The surface covered by the binder combined strands, neighbouring loops and part of a helix on a bacterial helix-turn-helix domain protein.

The target sequence was: MLETLLQQQTIKDFYEIEEFAALVGKAKFTVREWARLGRIQAQKRRSGRGAHAEWVISHAEYERFQREGLLPCPCASVKR

The binder, an antibody Fv, started as: VH: QVQLQESGPGLVKPSETLSLTCTVSGSSLTNDSVHWVRQPPGKGLEGLGVIWDNGKAVYNSALMSRVTISKDNSKSQVSLKMSSLTAADTAVYYCARREFTDDRMVWGQGTTVTVSS VL: DIQMTQSPSSLSASLGDRVTISCSASQGINNHLNWYQQKPDGTVKLLIYYASNLDSGVPSRFSGSGSGTDYTLTISSLQPEDIATYYCQQLWIFPLTFGGGTKLEIK

Predicted starting complex, target first:
């Protein structure tokens, strides 16, 4: 229901952490950690002169996540 | 250096279906979105719809009953189909690619479509 | 939908003039605004992305500024090759929408 309401109100080419977190019902820090660990496909975006890097997640990845959930951690060494 | 090239018929008849192809070179379609935009003579730019790397498309609500956008990643092509053409659909049609990680848009050269008997 | 109001709709200026074009959004778009140049042959080129970033190969006489709902394209010293129609576009939420355009001519 929340996802349906959000889809009816806005669809974006990509989402910032705060927006993605709201769409999937998680805390911002959780989604930021998912991005950092590669559990969702995300990239840092640099816009403007501030060299400010923010995680962004494509609409395509949002839909993949809704179907398939988190990706496996790409760092096997993290488990060791 | 991404390049886009639209192709299709220059002249089509009313009530028929328009079929355009956008060929994207110099990049993968996997993570980018591709947009279709048109410009009727003497008028401004109008977005028709977008397709993402997973094949999902979203359309301009005024046109969604008539427009289908699809992609073929093996050919690096995005297609636009528009049914039930009228003279009001006469326009230059552009495809444009948006970079996943920023707001940059790269445009094709455009292709002119005339809908006339 | 986000309405983009662009002004003026046409503009006549002399070579060397400073030219300013305005774009106003019906709601905040968080700097997700592009400026395009459309030449008379129909070719569309990106000038400015994310409100103020100059695209590669665009002359430094072009600049963008603004925030929230109000944005500006500036040409610091008009050149003959700048004869074109200029469009703003918001890239914040779908449908992505354009301003009505500003046709720039030389006096």
């Amino acid at each position: 229901m929340l996802e349906t309401l959000l889809q009816q109100q806005t669809i974006k080419d990509f989402y910032e952490i705060e927006e993605f977190a709201a769409l999937v019902g998680k805390a911002k820090f959780t989604v930021r950690e998912w991005a950092r660990l590669g559990r969702i496909q995300a990239q840092k975006r640099r816009s403007g002169r501030g060299a400010h890097a923010e995680w962004v997640i494509s609409h395509a990845e949002y839909e993949r996540f809704q179907r398939e959930g988190l990706l496996p951690c790409p760092c096997a060494s993290v488990k060791r | 250096q991404v390049q886009l090239q639209e192709s299709g018929p220059g002249l089509v008849k009313p009530s028929e279906t328009l079929s355009l192809t956008c060929t994207v070179s110099g990049s993968s379609l996997t993570n980018d979105s591709v947009h279709w935009v048109r410009q009727p003579p003497g008028k401004g730019l109008e977005g028709l719809g977008v397709i993402w790397d997973n094949g999902k498309a979203v359309y301009n609500s005024a046109l969604m009953s008539r427009v289908t956008i699809s992609k073929d990643n093996s050919k690096s092509q995005v297609s636009l189909k528009m049914s039930s053409l009228t003279a009001a659909d006469t326009a230059v049609y552009y495809c444009a690619r948006r970079e996943f990680t920023d707001d940059r848009m790269v445009w094709g050269q455009g292709t002119t479509v005339t809908v006339s008997s | 939908d986000i309405q983009m109001t662009q002004s003026p709709s046409s503009l006549s200026a002399s070579l060397g003039d400073r030219v300013t074009i305005s774009c106003s959004a019906s709601q905040g778009i968080n700097n997700h605004l592009n400026w395009y140049q459309q030449k008379p042959d129909g070719t569309v080129k990106l000038l400015i992305y994310y409100a103020s970033n100059l695209d590669s190969g665009v002359p430094s006489r072009f600049s963008g500024s603004g925030s929230g709902t109000d944005y500006t394209l500036t040409i610091s010293s008009l050149q003959p090759e700048d004869i074109a129609t200029y469009y703003c576009q918001q890239l914040w939420i779908f449908p992505l929408t354009f301003g009505g355009g500003t046709k720039l001519e030389i006096k």

H: and L: mark the binder's heavy and light chains, each numbered sequentially, and residues without a prefix belong to the target. Every structure and effect on binding here was a prediction model's estimate, and none was measured.

The first variant was H:F100->I, in CDR-H3. The starting design had no reliable pose, so the phenylalanine's contacts were unknown. Following the substitution, predicted binding was enhanced, and the variant became the incumbent. The isoleucine packed against F14, V56 and S58, suggesting that a compact, branched hydrophobic side chain suited these strands.

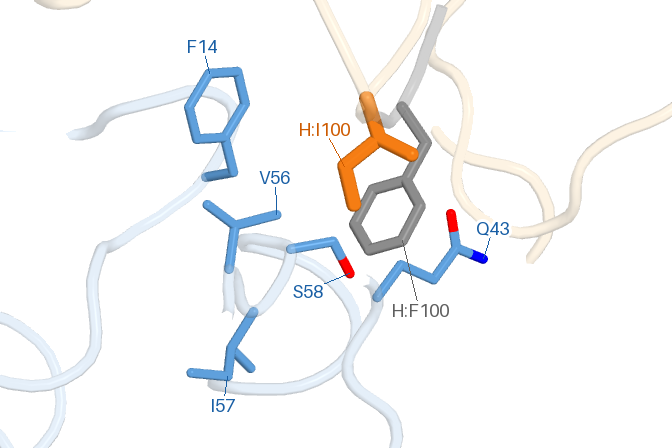
H:F100->I beside F14, Q43, V56, I57 and S58, with the old side chain gray, the new one orange and target residues blue. Here and below, any dashes link polar atoms that lie close in one sampled model; a bond that most other predictions lack is treated as absent in the text.

H:R104->W replaced a CDR-H3 arginine lying near the like-charged R46. With it introduced, predicted affinity fell. The tryptophan found no steady partner. H:D102 gained packing on S47 and L:Y50 a hydrogen bond to R45, but the H:D103 salt bridge to R45 and the H:T30 backbone hydrogen bond to Q43 disappeared. Any relief from charge repulsion was apparently outweighed.

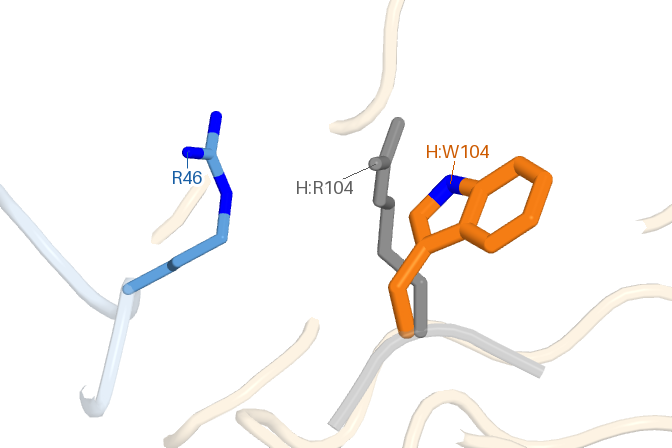
H:R104->W shown with R46.

H:I100->F + L:H32->N restored the phenylalanine and replaced a CDR-L1 histidine. Both outgoing residues had packed on F14, the isoleucine also on V56 and S58. In a word, the prediction was worse. No reliable pose remained. Disturbing both partners of F14 may have been responsible, though their shares could not be separated.

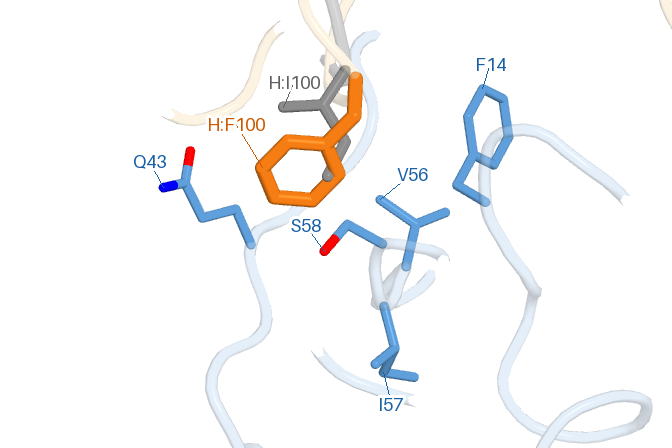
H:I100->F with F14, Q43, V56, I57 and S58.

H:S33->R + H:N54->D changed a CDR-H1 serine that hydrogen-bonded to D13 and a CDR-H2 asparagine that packed on A60. Computed binding came out far weaker than the incumbent's, and the pose became uncertain. Arginine could in principle pair with D13 but may have been too long for the space, while the aspartate could also have contributed.

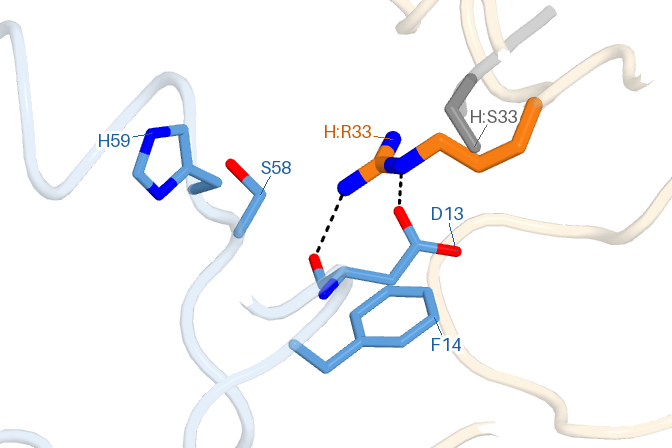
H:S33->R near D13, F14, S58 and H59.

L:W92->S removed a CDR-L3 tryptophan that rested against K12. This variant underperformed the incumbent in predicted binding. Serine only grazed K12, and the H:T30 backbone bond to Q43 was lost. A broad ring probably covered the lysine's hydrocarbon stem in a way serine could not.

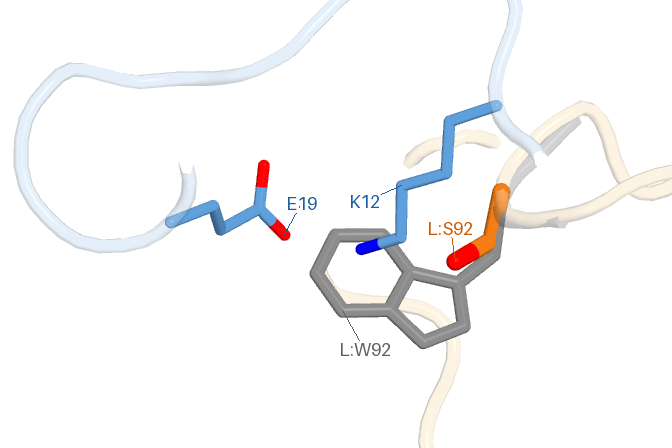
L:W92->S alongside K12 and E19.

H:S33->H returned to the serine bonded to D13, this time as a lone substitution. The model suggested that it left affinity far lower than before. No dependable pose emerged. Histidine can donate a hydrogen bond too, so its bulk was the likelier problem, in keeping with the arginine result.

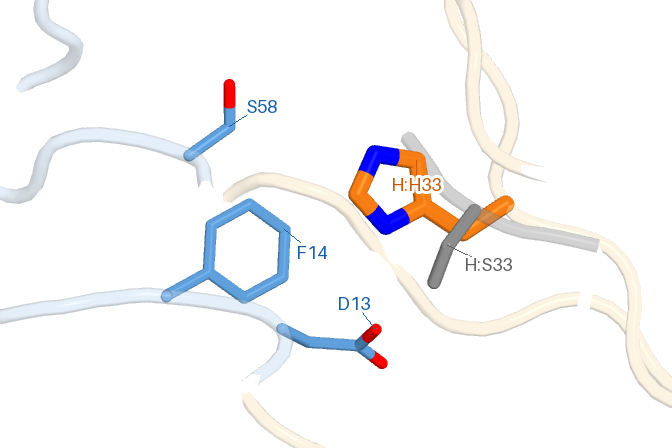
H:S33->H with D13, F14 and S58.

H:R98->M replaced the CDR-H3 arginine that packed on D13 and F14 and formed a salt bridge with D13. Predicted binding was sharply reduced, and the model could no longer place the binder confidently. Methionine retained a long, flexible chain but no charge, which pointed to the salt bridge as the important feature.

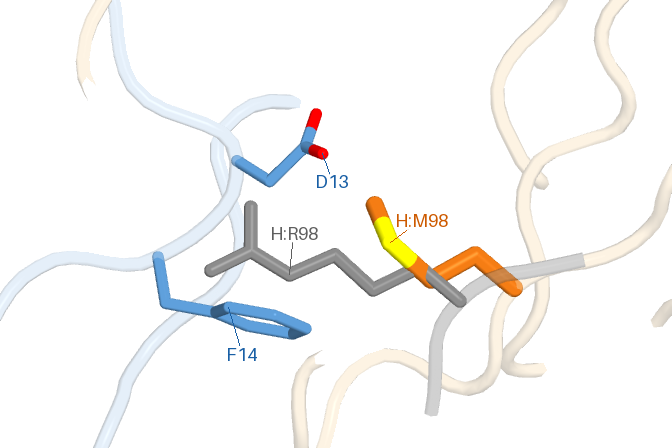
H:R98->M next to D13 and F14.

H:N31->G + L:W92->Y altered a CDR-H1 asparagine that hydrogen-bonded to Q41 and packed on S58, along with the tryptophan on K12. With the pair introduced, computed affinity rose, making this the incumbent. Glycine only brushed S58, and tyrosine kept the packing on K12. H:I100 gained contact with Q43, while L:I93 lost contact with K12. Extra room near S58 or a better-fitting ring might have helped, but neither substitution was tested alone.

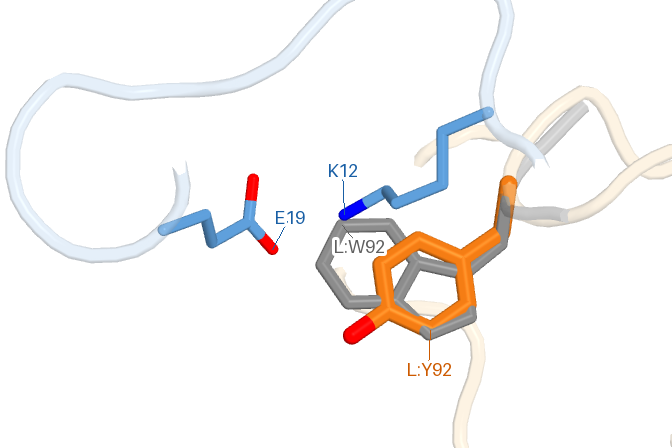
L:W92->Y shown with K12 and E19.

L:N30->G removed a CDR-L1 side chain that only skimmed E16. The predicted effect was neutral, and the incumbent stayed. Glycine made no lasting contact, so this edge of the interface seemed to contribute little.

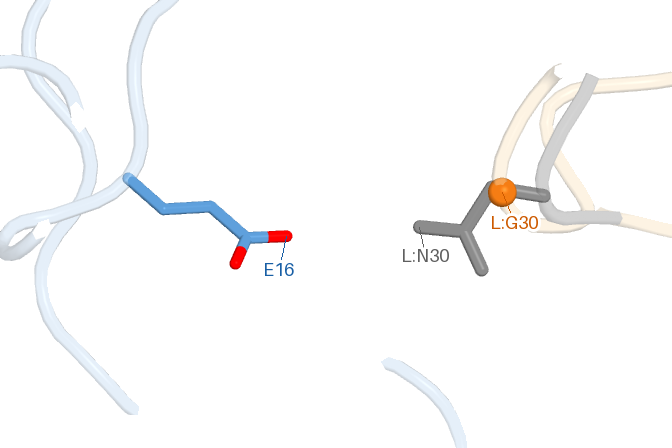
L:N30->G beside E16.

H:T101->I changed a CDR-H3 threonine that packed on R46 and shared a backbone-to-backbone hydrogen bond with it. Modelled binding came out about equal to the incumbent's, and threonine was retained. Isoleucine packed on both R45 and R46 but lacked the hydrogen bond, so the gain and loss may have cancelled.

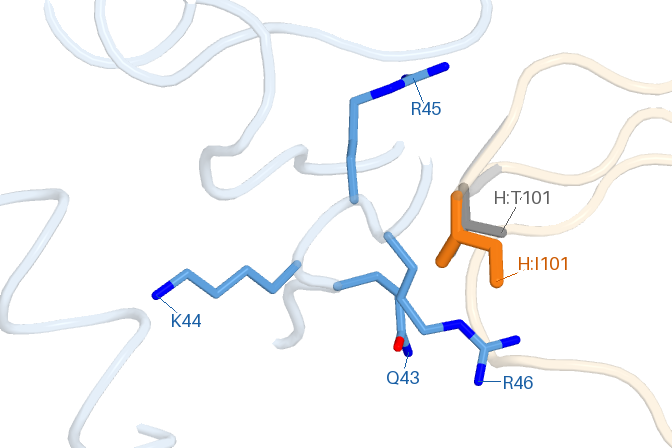
H:T101->I along Q43, K44, R45 and R46.

H:R98->E reversed the charge of the arginine that bridged to D13 and lay against F14. The variant fell far short of the incumbent in predicted binding, with no trustworthy pose. Glutamate would be expected to repel D13. Together with the methionine result, this argued that the position needed a positive charge.

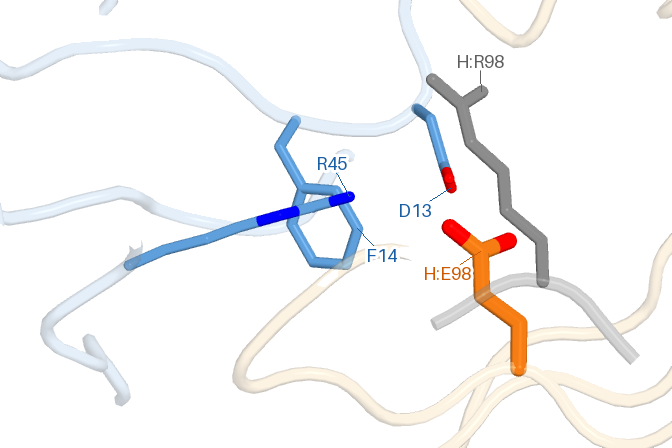
H:R98->E with D13, F14 and R45.

H:I100->F was next tried alone, replacing an isoleucine that by then touched F14, Q43, V56 and S58. The model put affinity lower than before. Phenylalanine packed on Q43, I57 and S58, and H:T101 gained contact with Q43, but the packing on F14 and V56 was gone. The flat ring apparently fitted that hydrophobic pair less well than the branched chain did.

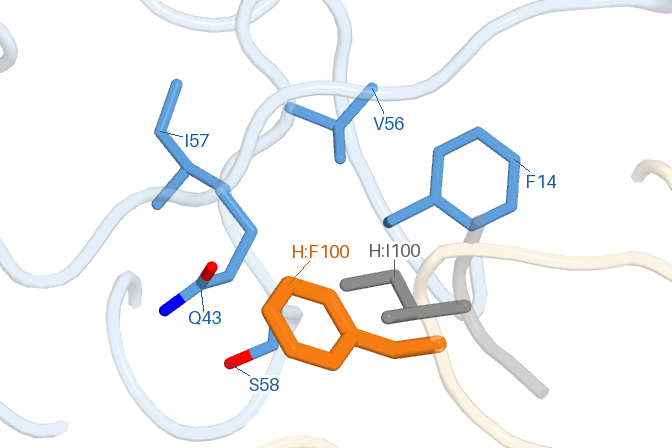
H:I100->F among F14, Q43, V56, I57 and S58.

H:G31->D added a side chain where glycine had lightly touched S58. Following this substitution, predicted binding was reduced. Aspartate made only glancing contact with Q43 and S58. It may have paid for shedding water without finding a charged partner, or the loop may have preferred glycine's flexibility.

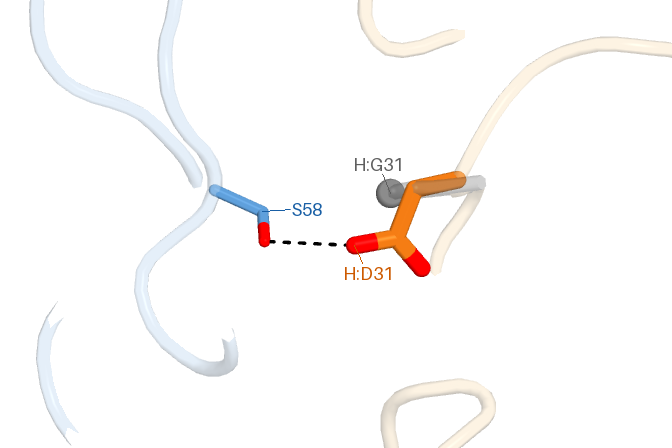
H:G31->D near S58.

H:S33->A removed the hydroxyl from a serine that, in this incumbent, only grazed D13. Computed affinity held steady, and serine was kept. Alanine packed on D13, H:W52 traded packing on D13 and A60 for I11, and H:N54 gained a hydrogen bond to E63. Set against the arginine and histidine variants, this suggested that small size mattered more than the hydroxyl.

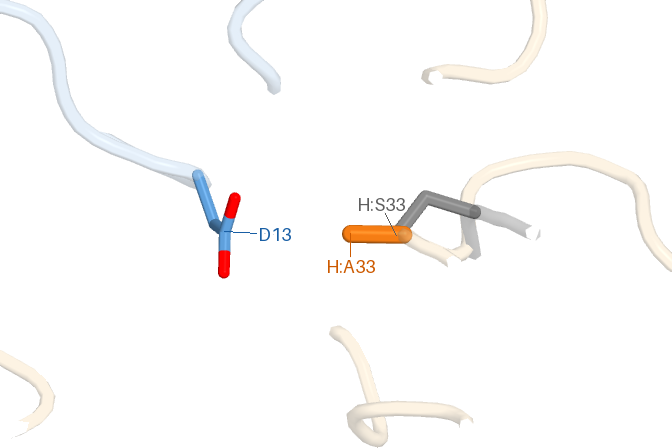
H:S33->A beside D13.

H:H35->M + L:I93->A replaced a CDR-H1 histidine hydrogen-bonded to D13 and a CDR-L3 isoleucine packed on T10. The predicted verdict was worse. Methionine had no stable target contact, and alanine only brushed T10, I11 and K12. Either the missing hydrogen bond or the thinner packing could have accounted for the decline.

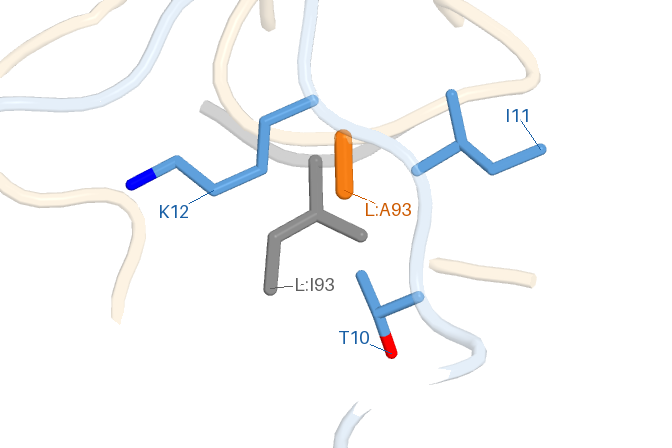
L:I93->A with T10, I11 and K12.

L:Y92->S + L:I93->Y shifted the aromatic ring one position along CDR-L3, replacing residues that packed on K12 and T10 respectively. Predicted binding came out weaker than the incumbent's. Serine made only faint contact with I11 and K12, the new tyrosine packed on T10 and K12, and H:V58 lost its contact with I11. The result agreed with the earlier serine at L:92, although the new tyrosine may have shared the blame.

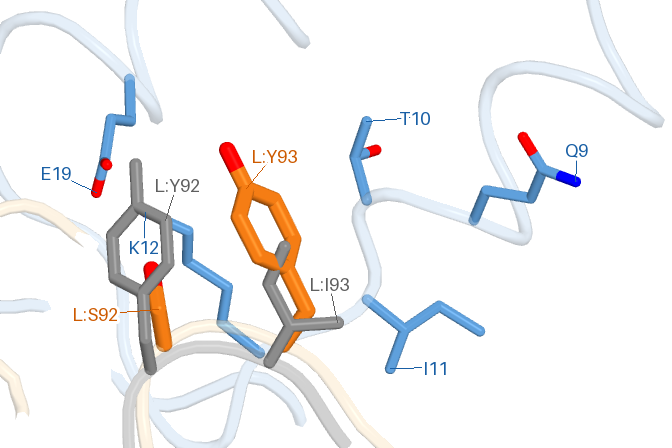
L:Y92->S + L:I93->Y with Q9, T10, I11, K12 and E19.

H:R104->W was repeated on this incumbent, in which the arginine had no steady target contact. The variant underperformed the incumbent in modelled binding. Tryptophan again found no lasting partner, so the contacts did not explain the result. An indirect effect on the shape of CDR-H3 was one possibility.

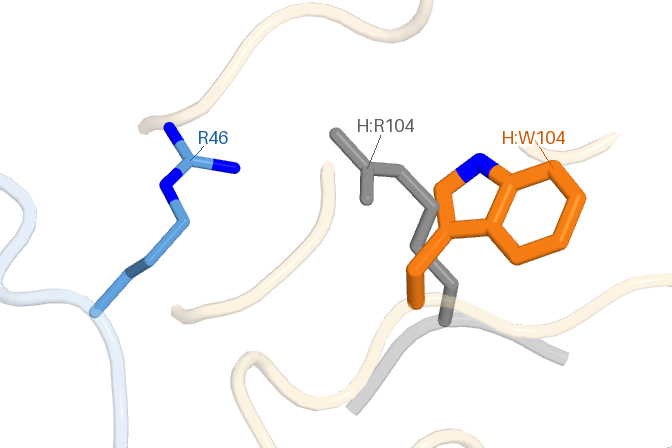
H:R104->W shown with R46.

H:E99->G removed a glutamate between H:R98 and H:I100 that had no consistent contact with the target. The model suggested that this left affinity higher than before, and the substitution was kept. Glycine itself only grazed F14, but H:T101 gained packing on Q43, H:D103 on R45 and L:I93 on K12, while L:H32 lost its packing on F14. Greater backbone freedom may have let CDR-H3 settle more closely against the target.

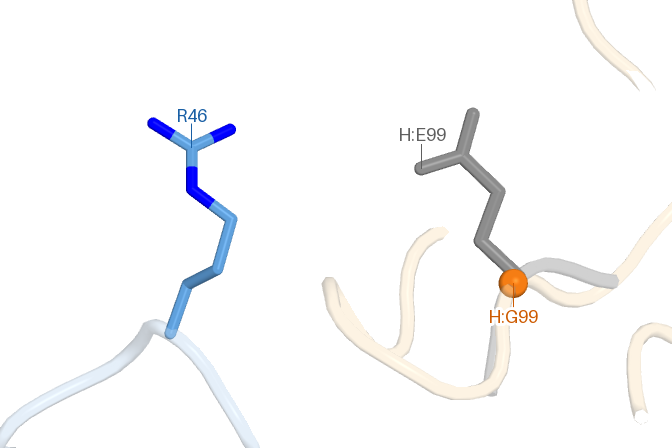
H:E99->G with R46.

That variant was the best overall, carrying H:N31->G + H:E99->G + H:F100->I + L:W92->Y. Its predicted binding was far better than that of the starting design, although confidence in the interface was only moderate.

The final sequence was: VH: QVQLQESGPGLVKPSETLSLTCTVSGSSLTGDSVHWVRQPPGKGLEGLGVIWDNGKAVYNSALMSRVTISKDNSKSQVSLKMSSLTAADTAVYYCARRGITDDRMVWGQGTTVTVSS VL: DIQMTQSPSSLSASLGDRVTISCSASQGINNHLNWYQQKPDGTVKLLIYYASNLDSGVPSRFSGSGSGTDYTLTISSLQPEDIATYYCQQLYIFPLTFGGGTKLEIK

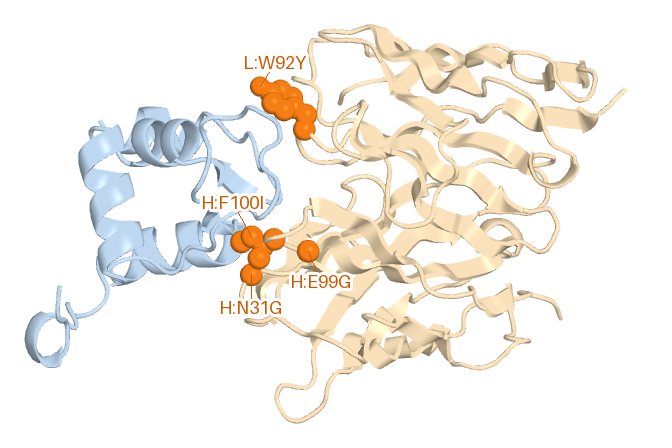
The whole final complex, with the target pale blue, the binder pale orange and side chains that differ from the start as orange spheres.

The predictions favored, above all, a positively charged partner for D13. H:R98 supplied the salt bridge, surrounded by hydrogen bonds from H:S33, H:H35 and H:W52, and H:33 did best when small. The neighbouring patch of F14, Q43, V56, I57 and S58 favored branched, hydrophobic isoleucine at H:100, with glycine before it at H:99. Along T10 to D13, the preferred arrangement had an aromatic ring at L:92 against K12, supported by packing from L:I93 and L:F94 and a backbone bond between L:F94 and I11.

Around this core, the final model paired H:D103 with R45 and H:K56 with E63, bonded the CDR-H3 backbone to R45 and R46, and set L:Y50 and L:S52 against R49. Those side chains were never varied, so their importance remained untested. L:N30->G and H:T101->I made little predicted difference. The predictions argued against a neutral or acidic residue at H:98, bulk at H:33, phenylalanine at H:100, serine at L:92, aspartate in place of glycine at H:31 and tryptophan at H:104.